Engineer: An arginine stands beside a patch of isoleucines and valines on the strands of our target, mannose-6-phosphate isomerase from Synechococcales.

The target sequence: MSNPLDLPSPTNPLTPQGTTRIRPWGRVTTLEEGQRYRINRVEIEPGHHISTQMHYHRSEHWIVVSGTAKVILSPTETLRVGGACAQRLRQAQGDTCQDEPKLLLQKQSTYVPMCTPHRIENPGAITLVLIEVQNGEYLGEDDIIRFGDAEDVSAKS

The starting minibinder, 70 residues long: SKSYMEFLAEEVDEIGKKADDESKEELKEKLAKAYEALEKLREDMENTEENAIAYAKALAKLVALLEELQ

Predicted complex (target, then binder):
């Protein structure tokens, strides 16, 4: 039974749980939103990927539940874009080869700092299911920089 | 029926509530220990979507506090 005072209010935590967005590579379902975080369930179909992107105001964790994730952080291509963000990522990562793909299996996870170009692919034969945690002061969908690599769907025209 | 992950998430919340009472270094040390405990608990728990979500909730709170201390 709803409280008559539950109309939209900053102090009443109404979370749009269960919201699913269909994408050409799979789907994203928002499970919970808090004050400075959002938790999504992400499905990526076999042989598909989420194109390289970056966020100024949020970090991310990706936690593999099922399947295999191939992750590329700070790909060489995105480093050529330049800017303070890309330069800082190279400095923060030091001499590590972040361009090398890494595989994440069940229960494994990775952290994606703010201002870190990232790409995730499903090289396997089953659906990749992961839990994505977004953290930051601003989680708006407009906080996204894309790096010109093709979306899966853009390749089929 | 509260999971250990939920208990840890509540402990992280309590650390955040007392942030003004402690130095930055003390808070970072407590959060680092909480992070280590979270990772050990995750490793030992059954690999289910429910457990991954519980881990994600605890992790979200811990990361929010760590990022604020930077």
């Amino acid at each position: 039974m709803s409280n008559p005072l539950d109309l939209p209010s900053p102090t009443n935590p109404l979370t749009p749980q269960g919201t699913t967005r269909i994408r050409p590579w799979g789907r994203v379902t928002t499970l919970e939103e808090g004050q400075r975080y959002r938790i999504n369930r992400v499905e990526i179909e076999p042989g598909h990927h989420i194109s390289t992107q970056m966020h100024y105001h949020r970090s991310e964790h990706w936690i593999v539940v099922s399947g295999t994730a191939k992750v590329i952080l700070s790909p060489t291509e995105t480093l050529r874009v330049g800017g303070a963000c890309a330069q800082r990522l190279r400095q923060a990562q030091g001499d590590t080869c972040q361009d090398e793909p890494k595989l994440l299996l069940q229960k494994q996870s990775t952290y994606v700092p703010m201002c870190t170009p990232h790409r995730i692919e499903n090289p396997g034969a089953i659906t990749l299911v992961l839990i994505e945690v977004q953290n930051g002061e601003y989680l708006g969908e407009d906080d996204i920089i894309r790096f010109g690599d093709a979306e899966d769907v853009s390749a089929k025209s | 029926s509260k999971s250990y992950m939920e208990f840890l998430a509540e402990e992280v919340d309590e650390i955040g509530k007392k942030a003004d009472d402690e130095s930055k270094e003390e808070l970072k040390e407590k959060l680092a220990k909480a992070y280590e405990a979270l990772e050990k608990l995750r490793e030992d728990m059954e690999n289910t979507e429910e457990n991954a979500i519980a881990y994600a909730k605890a992790l979200a709170k811990l990361v929010a506090l760590l990022e604020e201390l930077q």

Analyst: That arginine is the target's R41, and the binder's third helix lies across the patch. Every structure and outcome here is computed, not measured.

Engineer: Round 1 edits the binder: E to K at position 49, K to R at 57 and E to D at 68, all in helix 3. E49 pairs with target R41 and lies against V65, K57 pairs with target E32 and touches I39, and E68 has no regular partner.

Analyst: The modelled interface deteriorates. R57 keeps the E32 salt bridge and D68 gains one with target R36, but K49 puts positive charge beside R41. Repulsion is a plausible cause, though no edit is isolated.

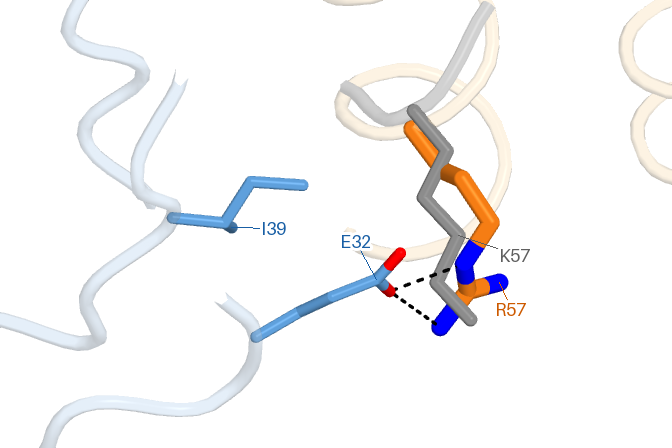
K to R at position 57 near target E32 and I39, with the old side chain gray, the new one orange and target residues blue. Only one of the repeated predictions is pictured each time, with dashes for its possible hydrogen bonds; the text counts only contacts that most of the models share.

Engineer: What about E to D at position 49, the R41 partner, with E to R at 67, which grazes target M114, N135 and G136?

Analyst: These are predicted to diminish binding sharply. The binder has no reliable placement, so contacts cannot explain the loss.

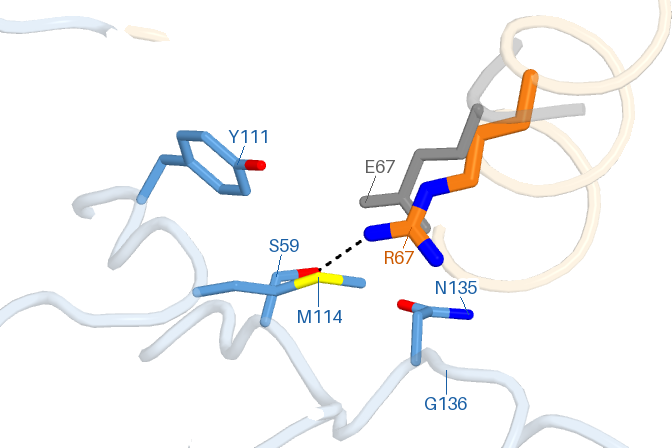
E to R at position 67, with target S59, Y111, M114, N135 and G136.

Engineer: Round 3 has D to S at position 44, E to H at 49 and Y to D at 55. D44 in helix 2 has no lasting contact, E49 meets target R41, and Y55 rests on target I63.

Analyst: The modelled interface deteriorates severely, again with no trustworthy pose. Removing R41's acidic partner and putting charge against hydrophobic I63 could both contribute.

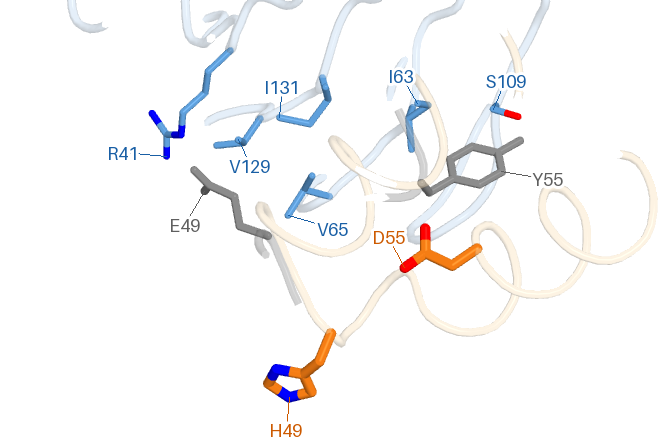
E to H at position 49 and Y to D at 55, laid onto the earlier pose, with target residues including R41, I63 and V65.

Engineer: And E to D at position 49 alone, where glutamate touches target R41 and V65?

Analyst: That is predicted to diminish binding. D49 still bridges to R41, but the packing against R41 and V65 goes and the binder shifts. Aspartate is one carbon shorter, so reach seems to matter as well as charge.

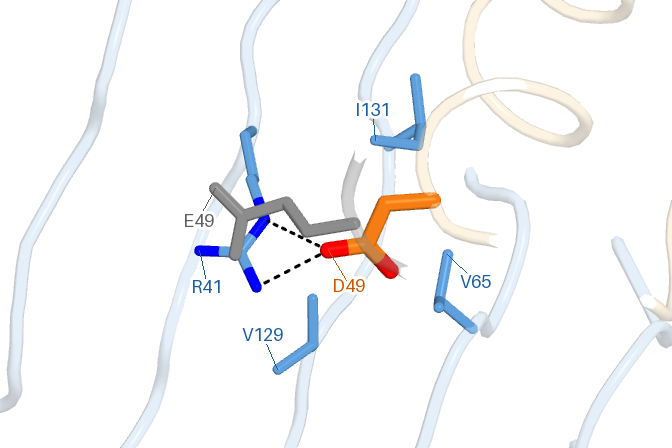
E to D at position 49, with target R41, V65, V129 and I131.

Engineer: Round 5 pairs R to S at position 42 with E to N at 68. R42, in helix 2, hydrogen-bonds to the backbone of target K107, while E68 is unpartnered.

Analyst: Predicted binding is essentially unchanged. S42 lets go of the target and N68 only brushes R36, suggesting that the arginine's bond is dispensable.

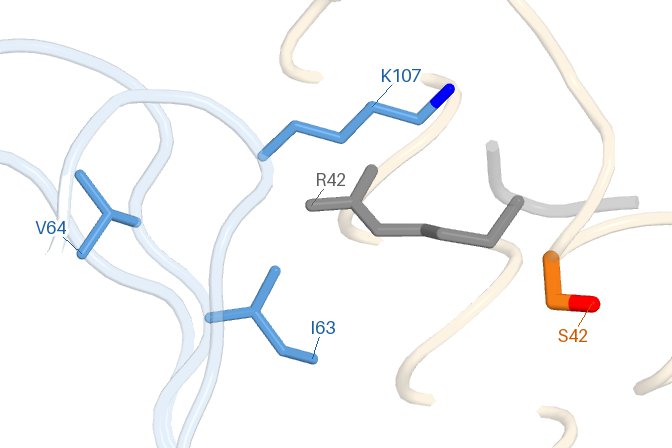
R to S at position 42, with target I63, V64 and K107.

Engineer: What about E to A at position 68, that unpartnered glutamate near the end of helix 3?

Analyst: The modelled interface improves, and this becomes the parent sequence. A68 has no stable contact either, so the contacts offer no explanation. Alanine's preference for helices might help.

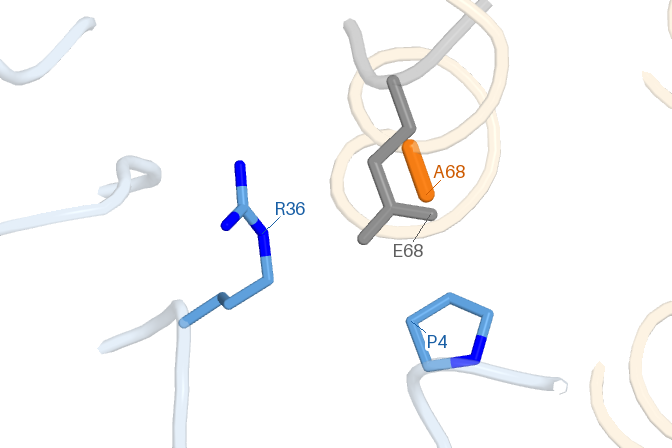
E to A at position 68, with target P4 and R36.

Engineer: Round 7 brings N to D at position 47, K to Q at 57 and A to E at 68. N47, in the loop before helix 3, hydrogen-bonds to target Q106 and the V65 backbone, and touches K107. K57 meets target E32 and I39, and A68 is free.

Analyst: The modelled interface holds level. In a shifted pose, D47 pairs with K107, Q57 hydrogen-bonds to E32, and E68 leans on target R36. Binder Y4 reaches target H61 and Y111, while binder E43 loses its backbone bond to K107. Gains and losses may cancel, and the parent sequence stays.

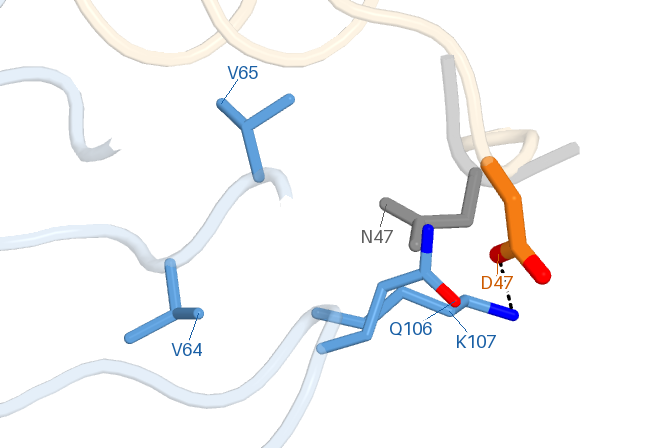
N to D at position 47, with target V64, V65, Q106 and K107.

Engineer: Next come E to Y at position 43, I to L at 53 and K to E at 57. E43 bonds through its backbone to target K107, I53 sits on target L31 and I131, and K57 pairs with E32.

Analyst: A large deterioration in the modelled interface follows. The binder docks differently, with L53 on target V65 and both Y43 and E57 disengaged. An acid facing E32 may be repelled, and leucine may fit isoleucine's niche poorly, but the effects cannot be separated.

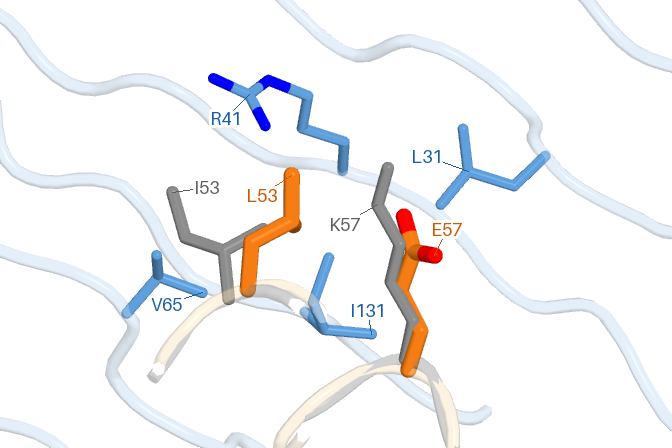
I to L at position 53 and K to E at 57, with the old binder laid onto the new pose, near target L31, R41, V65 and I131.

Engineer: Round 9 is R to F at position 42. In the current parent sequence, R42 only skims target K107.

Analyst: Predicted binding hardly moves, so the edit is not kept. F42 lies against target I63 and K107, and binder Y35 bonds to target H61, but binder E67 loses a salt bridge to R36, perhaps offsetting that.

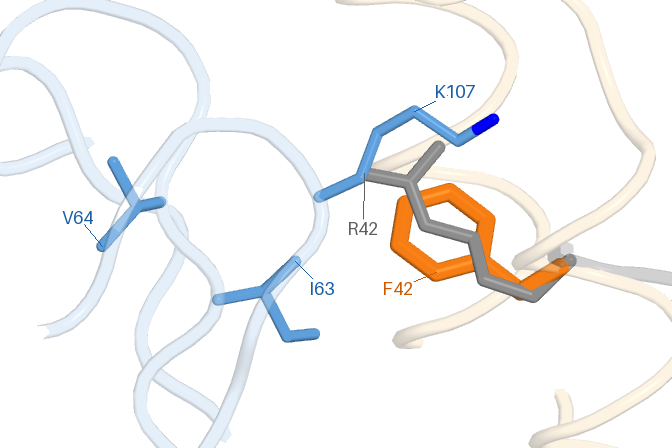
R to F at position 42, with target I63, V64 and K107.

Engineer: How about K to R at position 17, which has no target partner in helix 1, and Y to R at 55, which covers target I63?

Analyst: The pair is predicted to diminish binding. R17 stays uninvolved. R55 still touches I63 and adds hydrogen bonds to target S109 and the K107 backbone, but the pose moves. An uncharged ring probably suits I63 better.

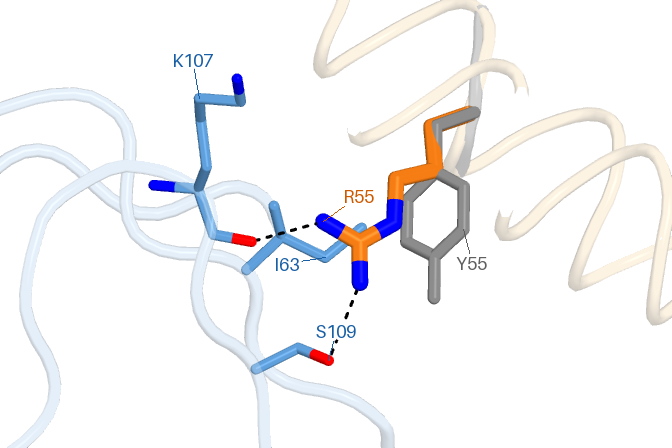
Y to R at position 55, with target I63, K107 and S109.

Engineer: Round 11 has D to E at position 20, also unpartnered in helix 1, and K to L at 57, the residue meeting target E32 and I39.

Analyst: The modelled interface is about the same, and neither is kept. E20 finds no partner, while L57 settles on target Y37 and I39. Hydrophobic packing can apparently substitute for the salt bridge.

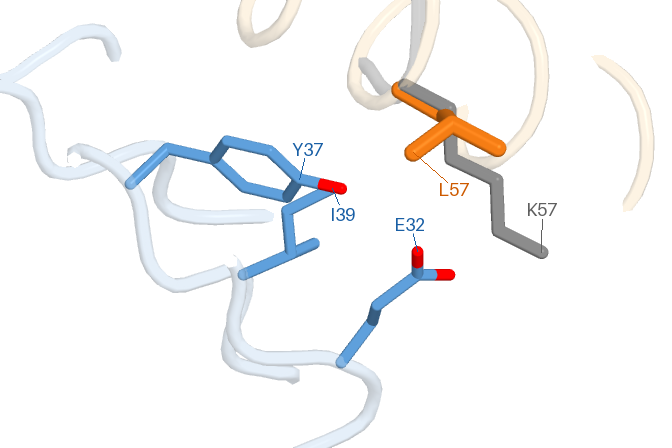
K to L at position 57, with target E32, Y37 and I39.

Engineer: Now take R to F at position 42, A to L at 52 and A to N at 64. R42 skims target K107. In helix 3, A52 scarcely reaches target I63, V65 and I131, and A64 grazes R36 and N135.

Analyst: Together they are predicted to boost binding, and all enter the parent sequence. F42 rests on K107 and bonds to it through the backbone, L52 meets V65, and N64 hydrogen-bonds to R36 and N135. As the pose shifts, binder N47 trades its V65 and Q106 bonds for K107. Since F42 alone is neutral, the larger side chains at 52 and 64 may help by filling gaps.

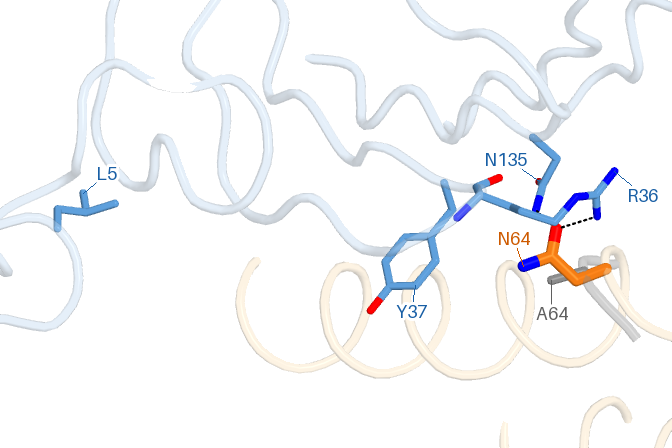
A to N at position 64, with target L5, R36, Y37 and N135.

Engineer: Round 13 combines N to G at position 47, which touches target Q106 and K107, with A to D at 68, which has no partner.

Analyst: The modelled interface improves, giving a new parent sequence. G47 bonds through its backbone to Q106, D68 forms a salt bridge with target R36, and binder L52 now also reaches I63. Glycine may ease the turn while the acid secures the helix end, though they share the credit.

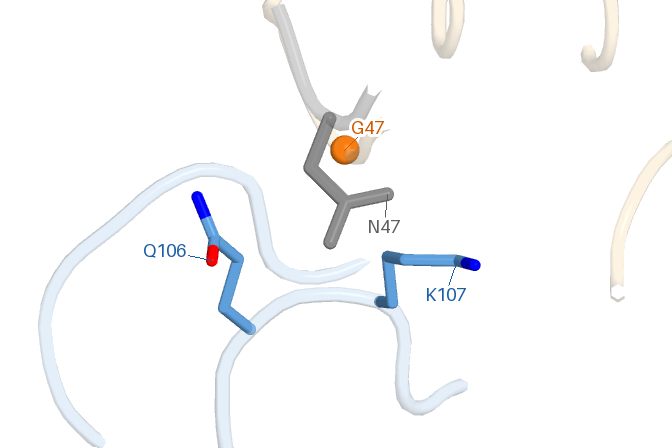
N to G at position 47, with target Q106 and K107.

Engineer: What of L to M at position 65, a helix 3 residue without steady target contact?

Analyst: Predicted binding diminishes. M65 gains no partner, so the contacts don't explain it. Leucine may support the binder's own fold better.

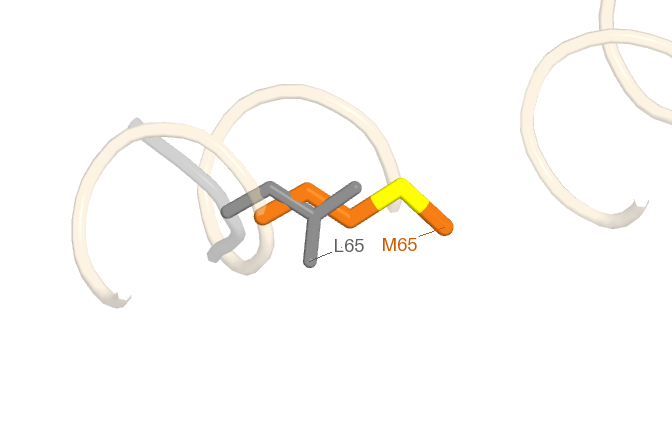
L to M at position 65, with no target residue close enough to draw.

Engineer: Round 15 has K to R at position 61, which brushes target Y37 from helix 3, and D to A at 68, the partner of target R36.

Analyst: The modelled interface deteriorates. R61 pairs with target E32, and A68 leaves R36 to binder E67. Those new pairings may not make up for losing D68.

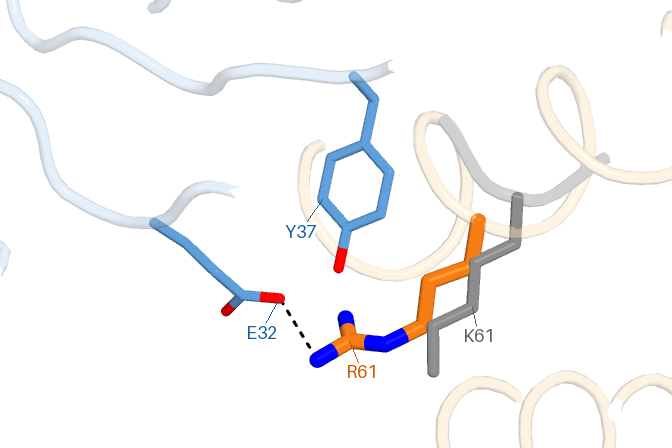
K to R at position 61, with target E32 and Y37.

Engineer: And K to Q at position 57 with D to A at 68, whose current residues pair with target E32 and R36 respectively?

Analyst: That is predicted to diminish binding greatly. Q57 keeps I39 and hydrogen-bonds to E32, but both salt bridges go, as does binder N64's bond to the backbone of target Q35. Losing both charge pairs probably loosens the helix.

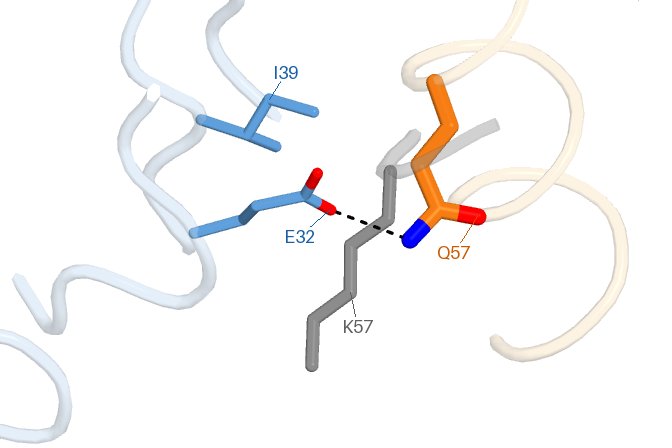
K to Q at position 57, with target E32 and I39.

Engineer: Round 17 joins K to Q at position 57 with K to R at 61. K57 meets target E32 and I39, while K61 skims Y37.

Analyst: Here the modelled interface deteriorates. Q57 touches I39 and hydrogen-bonds to E32, while R61 takes over the salt bridge, which seems a poorer arrangement than supplying it from 57.

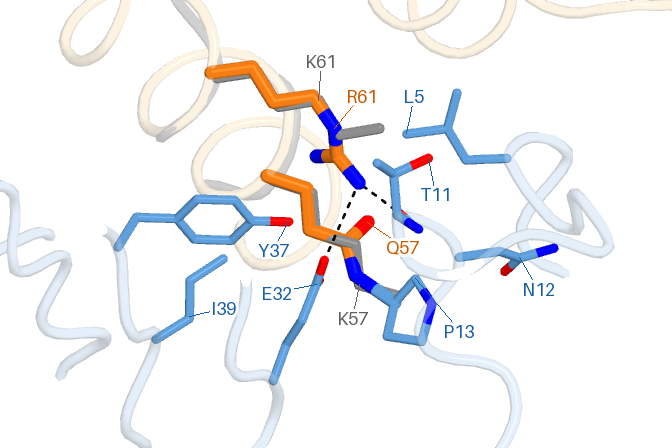
K to Q at position 57 and K to R at 61, with the old binder laid onto the new pose, near target residues including E32, Y37 and I39.

Engineer: Which design is best overall?

Analyst: The round 13 design, which carries F42, G47, L52, N64 and D68. Its interface is confidently modelled, and it is predicted to bind far better than the start.

Its sequence: SKSYMEFLAEEVDEIGKKADDESKEELKEKLAKAYEALEKLFEDMEGTEENLIAYAKALAKLVNLLEDLQ

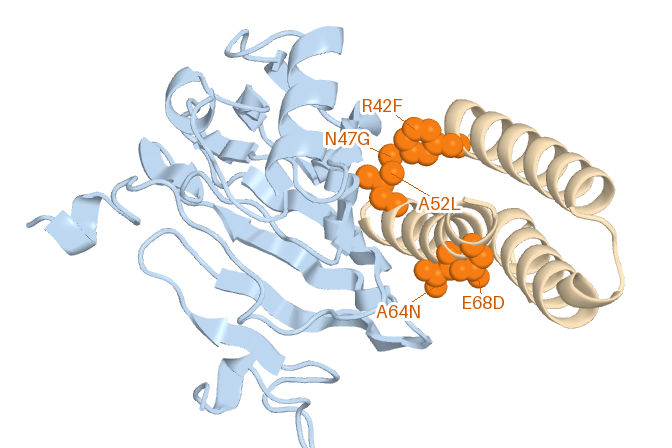
The final complex, with the target pale blue, the binder pale orange and side chains that differ from the start as orange spheres.

Engineer: So what does this target want?

Analyst: The predictions favor a helix with an uncharged, largely hydrophobic middle: binder L52, I53, Y55 and A56 over target L31, I39, I63, V65 and I131, followed by L59 on H61 and A60 on Y37. Around that, they favor glutamate at 49 for target R41, lysine at 57 for E32, asparagine at 64 for Q35 and N135, and aspartate at 68 for R36. Binder residues 42, 43, 45 and 47 hold target Q106 and K107 through backbone bonds.

They disfavor shortening E49 or replacing L65 with methionine. From combined edits, they also argue against like charges facing target R41 or E32, charge at 55, and giving up the salt bridges at 57 and 68 together.